Mutations in a minibinder against an LXG domain-containing protein

The binder covered a long, mostly helical surface of its target, an LXG domain-containing protein, where leucine, isoleucine and valine side chains lay among polar and acidic ones. It was a 64-residue minibinder with two helices, both resting against the target. All structures and outcomes below were computed, not measured in an assay.

Target sequence: MAKGTLADLVETLNAEKAAANQTAFQDINDDAQVLLEYAQGMTDYLSRINDNQHAINRDLVKSDYLGGEISKSEVAITMLDKYLNKAVVLLEKAQR

Starting binder: SKEELFKKAKEVLKKLKKKLREIVEHYKEYKKTGKVDIEAYNKAVKEAVEKGKEAIEILKEIMQ

Folding the sequences together gives this model.
Amino acid sequence: MAKGTLADLVETLNAEKAAANQTAFQDINDDAQVLLEYAQGMTDYLSRINDNQHAINRDLVKSDYLGGEISKSEVAITMLDKYLNKAVVLLEKAQR
Amino acid sequence: SKEELFKKAKEVLKKLKKKLREIVEHYKEYKKTGKVDIEAYNKAVKEAVEKGKEAIEILKEIMQ
């Protein structure tokens, strides 16, 4: 898109701005991808914990670790909610 | 369309937030009493995970 006239110079500057905007959009997409990877990790972790807690309850085994797992699950779901909502906001801004 | 996908993702995330509030109340009760309805808690966690997975898939589609 580089050309040798004044109008071509303006087009070149606009193309540079568009390329910078494309890079910024790609950075936002990369940030959203990282957030989704964290969210996926949280769902995998929560599924494993949920299966373990179900097994413990079925066997009627009392565990001093139950409270710790409940606390970690609450934190993980809080972060899952946070990551996914942040990803929506970022991606909406990028679509504008 | 991406607008419909965003709307769907937001609806799913509202349901996730509702389950999160249920889970927070279970955690608060556990802190207060040392007891938890483990079956209700596990169900709420499972439902929250399902909504999280749904939202992830919608957002992945938006990113394509």
């Amino acid at each position: 898109m580089a050309k040798g006239t004044l109008a071509d110079l303006v087009e070149t500057l606009n193309a540079e701005k568009a390329a910078a905007n494309q890079t910024a959009f790609q950075d936002i997409n990369d940030d959203a991808q990282v957030l989704l990877e964290y969210a996926q990790g949280m769902t995998d972790y929560l599924s494993r914990i949920n299966d373990n807690q179900h097994a413990i309850n079925r066997d009627l085994v009392k565990s001093d670790y139950l409270g710790g797992e409940i606390s970690k699950s609450e934190v993980a779901i809080t972060m899952l909610d946070k990551y996914l909502n942040k990803a929506v906001v970022l991606l909406e801004k990028a679509q504008r | 369309s991406k607008e419909e996908l965003f709307k769907k993702a937001k609806e799913v995330l509202k349901k996730l937030k509702k389950k999160l509030r249920e889970i927070v109340e279970h955690y608060k009760e556990y802190k207060k009493t040392g007891k938890v309805d483990i079956e209700a808690y596990n169900k709420a966690v499972k439902e929250a995970v399902e909504k999280g997975k749904e939202a992830i898939e919608i957002l992945k589609e938006i990113m394509q």

Trial 1 made Tyr30Leu, late in the binder's first helix, and ranked better than the starting design. The tyrosine had rested against target Gly67 and Ile70 and hydrogen-bonded to the Gly67 backbone, whereas leucine only grazed them. Binder Tyr41 also lost its hydrogen bond to the target backbone. These losses did not explain the gain, but the mutation was carried forward.

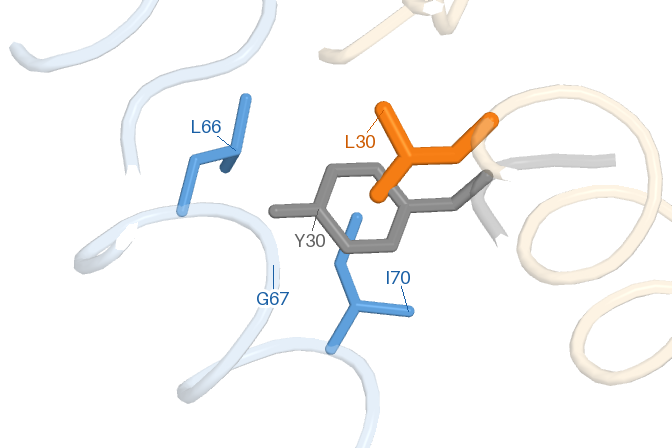
Tyr30Leu beside target Leu66, Gly67 and Ile70, with the old side chain gray, the new one orange and target residues blue. Throughout, dashed lines are the polar contacts of just the one model drawn; a bond that most other predictions lack is treated as absent in the text.

Trial 2 paired Tyr41Leu with Gly52Val in the second helix, and computed binding went down from the best design so far. Tyrosine had touched target Ile70 and hydrogen-bonded to Ser73; leucine, shorter and without a hydroxyl, only brushed target Asn50 and Gln53. Valine pressed against target Thr43, Leu80 and Leu84, which glycine had hardly reached, while binder Leu16 lost contact with target Leu80 and Asp81. Either mutation could have been responsible, and neither was kept.

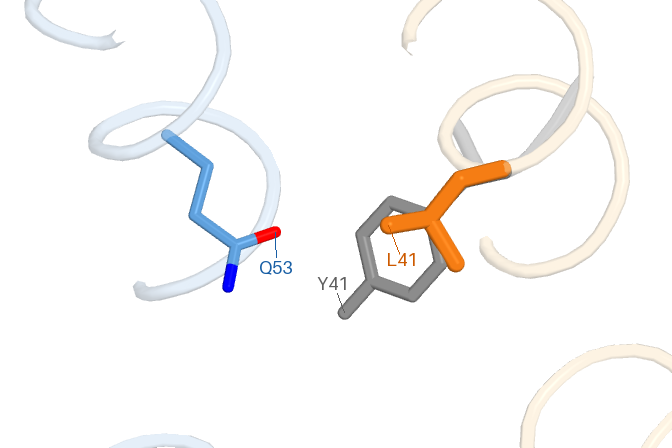
Tyr41Leu near target Gln53, with the old binder laid onto the new pose.

In trial 3, His26Phe in the first helix was favored by the calculation and was kept. Neither ring made a lasting contact with the target, so the interface offered no explanation. The more hydrophobic phenylalanine may have improved packing within the binder itself.

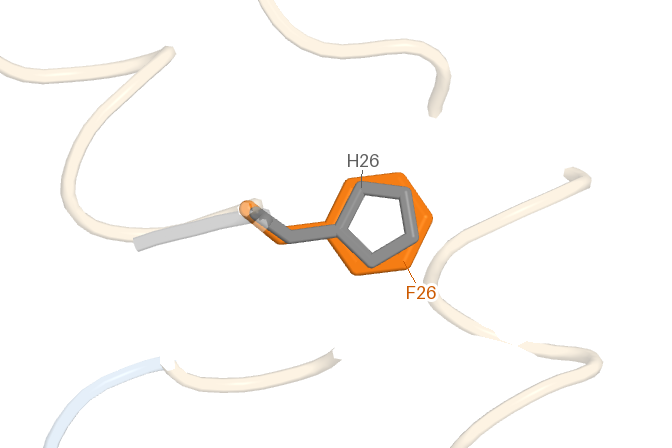
His26Phe, with no target residue close enough to be drawn.

Trial 4, Lys46Asn in the second helix, ranked about level with the best design so far. The lysine had scarcely met target Asn50, whereas the new amide hydrogen-bonded to it, and binder Asn42 also settled against it. Such a bond may do little more than replace one to water. The lysine stayed.

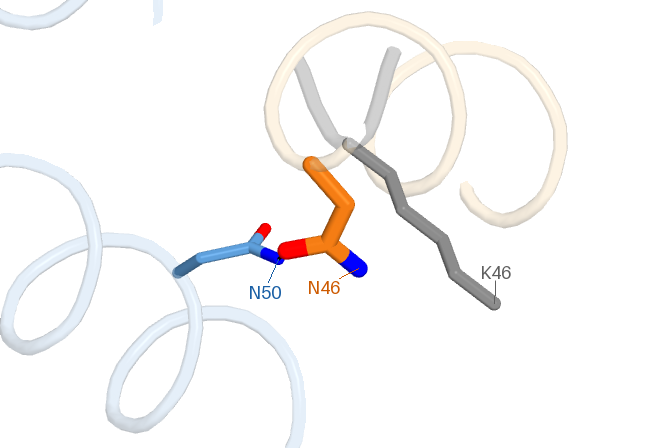
Lys46Asn beside target Asn50.

Lys10His, in trial 5, left computed binding essentially unchanged and was not kept. From the first helix, lysine had leaned on target Val88 and formed a salt bridge with Glu92. Histidine touched both and hydrogen-bonded to the glutamate, apparently an even exchange.

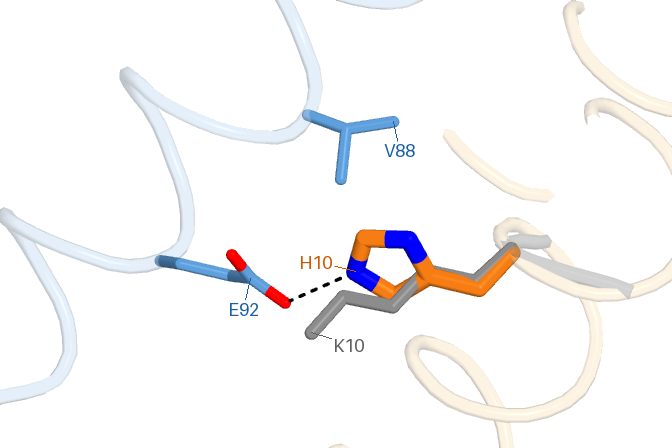
Lys10His with target Val88 and Glu92.

Trial 6 tested Val24His, and the ranking hardly moved. This first-helix valine had lain against target Glu74; histidine preserved that contact and added a hydrogen bond to it. As in trial 4, an extra polar bond brought no predicted benefit, and the mutation was set aside.

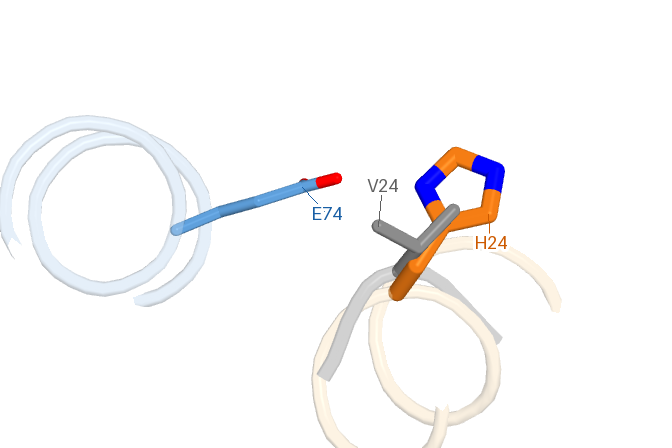
Val24His beside target Glu74.

Trial 7 introduced Leu16Lys in the middle of the first helix and ranked far worse. Leucine had sat against target Leu80 and Asp81. Lysine still touched both, and added a salt bridge to Asp81 and a hydrogen bond to the backbone of target Ile77, but binder Lys17 lost its own bridge to Asp81. Moving a charged group out of water and into the interface probably cost more than these bonds repaid. The leucine was retained.

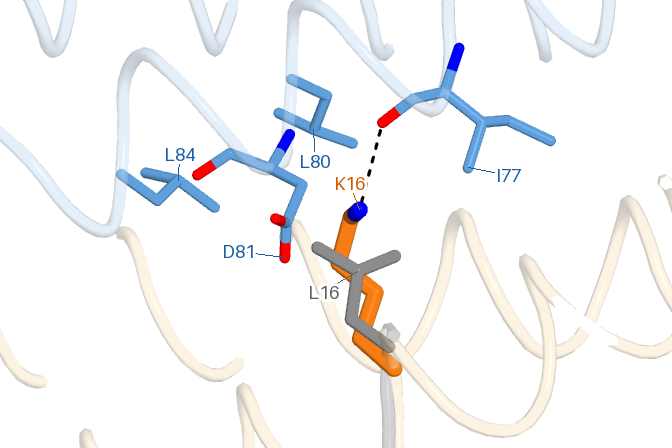
Leu16Lys among target Ile77, Leu80, Asp81 and Leu84.

In trial 8, Ile56Asn was predicted to diminish binding greatly and was discarded. The isoleucine, on the second helix, had fitted against target Ala39 and Gln40. Asparagine made only glancing contact with those two and with target Leu36 and Thr43, and the binder adopted a different pose. This suggested that the branched, nonpolar side chain had helped to seat the helix.

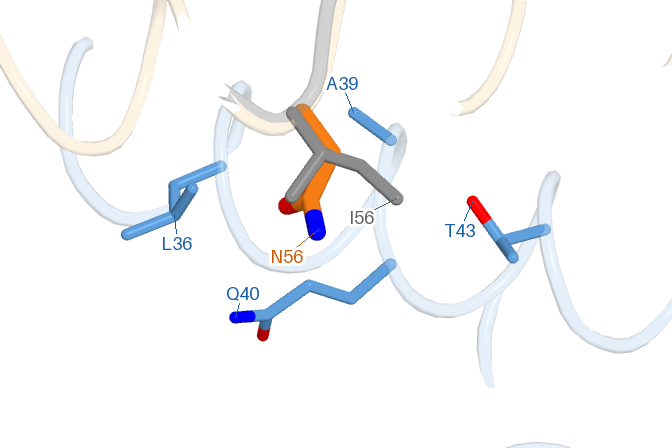
Ile56Asn near target Leu36, Ala39, Gln40 and Thr43, with the old binder laid onto the new pose.

Trial 9 combined Leu16His with Val24Tyr, and computed binding fell steeply. Histidine kept the leucine's contacts with target Leu80 and Asp81 and hydrogen-bonded to the aspartate, while tyrosine took the valine's place against target Glu74. Elsewhere, binder Ile23 parted from target Glu74 and binder Ile38 from target Leu66. Trials 6 and 7 made position 16 the likelier cause, although neither of these two mutations was tested alone. Both were dropped.

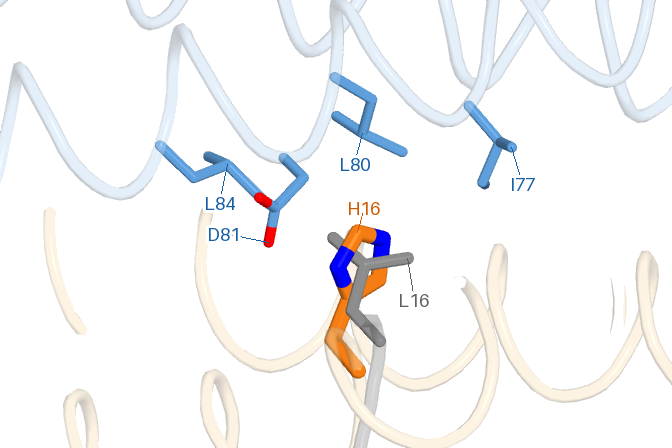
Leu16His among target Ile77, Leu80, Asp81 and Leu84.

Trial 10, Tyr41Met with Lys60Met, was strongly disfavored by the calculation and was not carried forward. In the best design so far, binder Tyr41 touched target Ile70 and hydrogen-bonded to Gln53 and Ser73, while binder Lys60 only skimmed target Leu36 and Gln40. The variant could not be placed reliably on the target, so its contacts were unknown. Loss of the tyrosine's ring and hydroxyl, shared with trial 2, was a plausible but unproven cause.

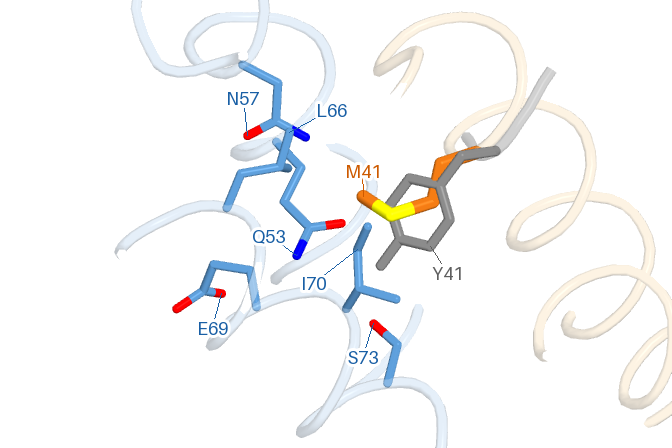
Tyr41Met near target Gln53, Glu69, Ile70 and Ser73, with the variant laid onto the earlier design's pose.

With Leu59Tyr, trial 11 ranked far worse. Near the end of the second helix, leucine had nestled among target Leu36, Val88 and Leu91. No trustworthy pose emerged with tyrosine, so it could only be inferred that a large ring with a polar tip did not fit this hydrophobic patch. The leucine stayed.

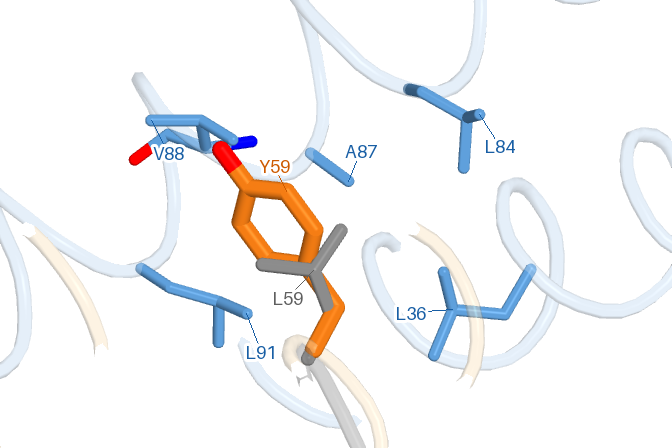
Leu59Tyr near target Leu36, Leu84, Ala87, Val88 and Leu91, with the variant laid onto the earlier design's pose.

Trial 12 made Lys10Gly and Val49Ser, which together had no appreciable effect on predicted binding. Glycine gave up the lysine's contact with target Val88 and its salt bridge to Glu92. On the second helix, serine kept the valine's contact with target Leu46 and added hydrogen bonds to target Ser47 and the Thr43 backbone. The mutations may each have been harmless, or may have offset one another. Neither was kept.

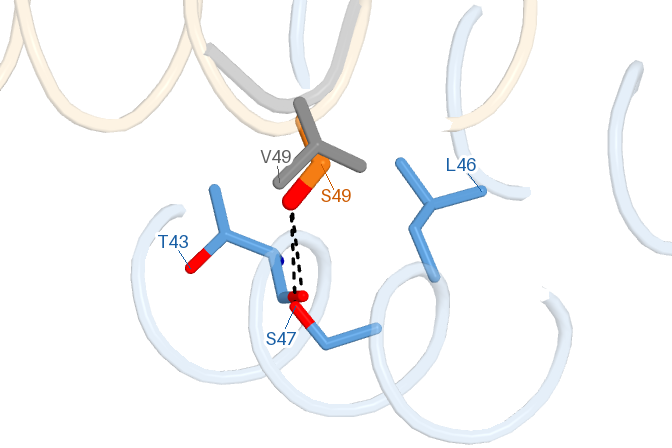
Val49Ser with target Thr43, Leu46 and Ser47.

In trial 13, Leu16Phe and Tyr27Phe sent computed binding sharply down and were both discarded. Binder Phe16 reached target Ile77 as well as the leucine's partners, Leu80 and Asp81. Position 27, further along the same helix, shifted from target Gly67 and Ile70 to Ile70, Ser71 and Glu74. Binder Ile23 again lost target Glu74, and binder Ala48 lost target Ile77. If position 16 was responsible, hydrophobicity alone was not enough there, and leucine's size and shape mattered too.

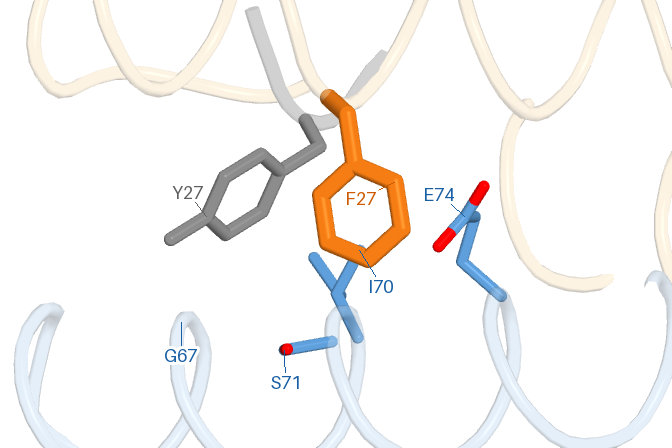
Tyr27Phe with target Gly67, Ile70, Ser71 and Glu74.

Trial 14 joined Leu13Ile to Leu20Lys in the first helix, and the pair was predicted to boost binding. Isoleucine kept the leucine's contact with target Leu84 but not with Asn85. Lysine lay along target Ile77 and Thr78 as its predecessor had, presumably using the hydrocarbon part of its side chain. Binder Leu16, Val45 and Val49 gained contacts with target Ile77, Leu46 and Ser47 respectively, while binder Met63 lost target Leu36. A small resettling of the helices may have helped, but neither mutation could be credited alone. Both entered the best design so far.

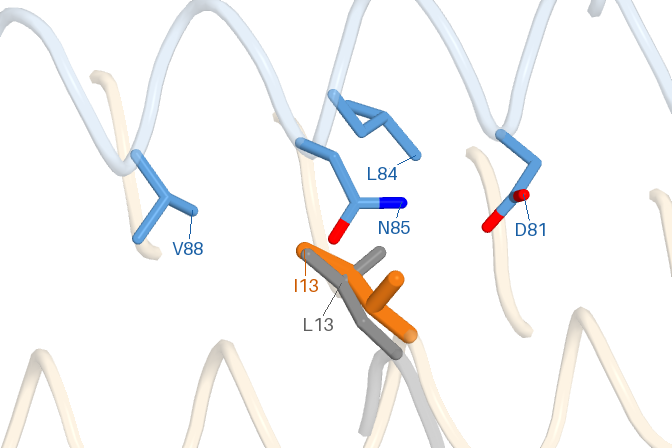
Leu13Ile with target Asp81, Leu84, Asn85 and Val88.

Trial 15, Lys20Met with Met63Ala, ranked worse. Methionine at position 20 touched target Asp81 in addition to Ile77 and Thr78. At the end of the second helix, alanine gave up the methionine's contacts with target Gln33 and Leu91, making only a backbone hydrogen bond to target Asn29. The loss of that nonpolar cover, of the lysine's charge, or of both could have explained the drop. Neither mutation was kept.

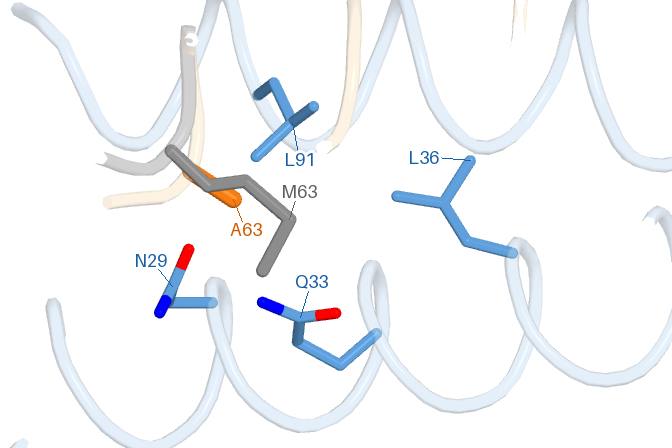
Met63Ala with target Asn29, Gln33, Leu36 and Leu91.

Trial 16 tried Lys2Met with Ile38Leu, and the calculation showed no real preference. At the start of the first helix, methionine rested on target Gln95, which lysine had only grazed. At the start of the second, leucine held the isoleucine's contact with target Leu66 but lost Asn57, a target loop residue. These peripheral mutations were not carried forward.

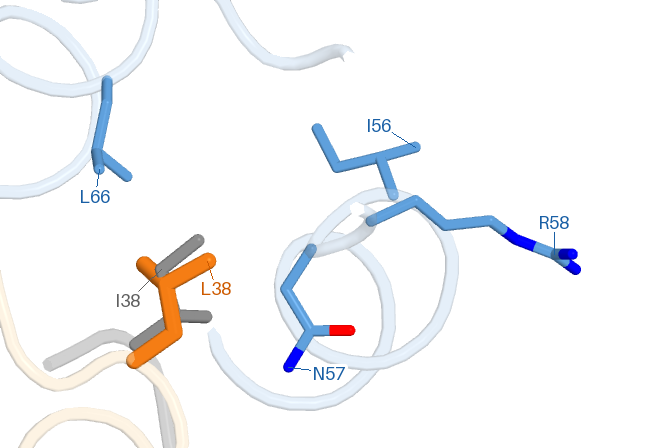
Ile38Leu with target Ile56, Asn57, Arg58 and Leu66.

The best design overall was that of trial 14, carrying Leu13Ile, Leu20Lys, His26Phe and Tyr30Leu. It ranked far better than the start, and its interface was predicted with confidence, with binder Leu30 now lying against target Ser63 and Leu66.

Final binder: SKEELFKKAKEVIKKLKKKKREIVEFYKELKKTGKVDIEAYNKAVKEAVEKGKEAIEILKEIMQ

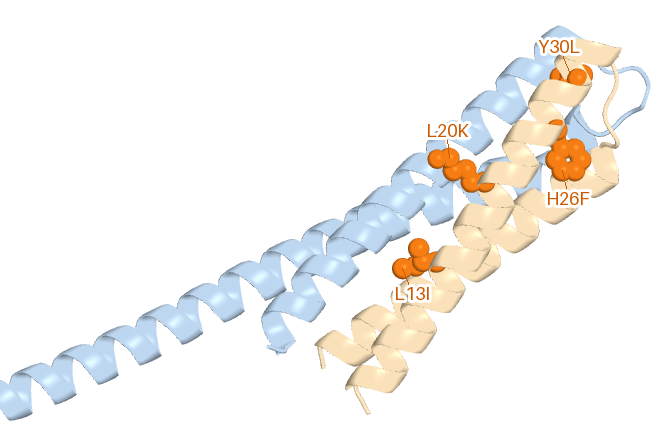
The final complex, with the target pale blue, the binder pale orange and side chains that differ from the start as orange spheres.

Against this target, the predictions favored medium-sized aliphatic side chains at three binder positions: Leu16 against target Ile77, Leu80 and Asp81; Ile56 against target Ala39 and Gln40; and Leu59 among target Leu36, Val88 and Leu91. On the weaker evidence of paired mutations, they also favored keeping binder Tyr41, with its ring and hydroxyl near target Ile70 and Ser73, and a long nonpolar side chain at binder position 63 over target Leu91. The gains came from binder Leu30, Phe26 and the pairing of Ile13 with Lys20, none of which formed a new hydrogen bond or salt bridge to the target. Binder positions 2, 10, 24, 38, 46 and 49 each accepted some change without predicted benefit. The changes to avoid were a charge or, probably, a ring at position 16, a polar residue such as asparagine at 56, and a bulky one such as tyrosine at 59, since added polar bonds did not raise computed binding and the fit of these nonpolar side chains appeared to matter more.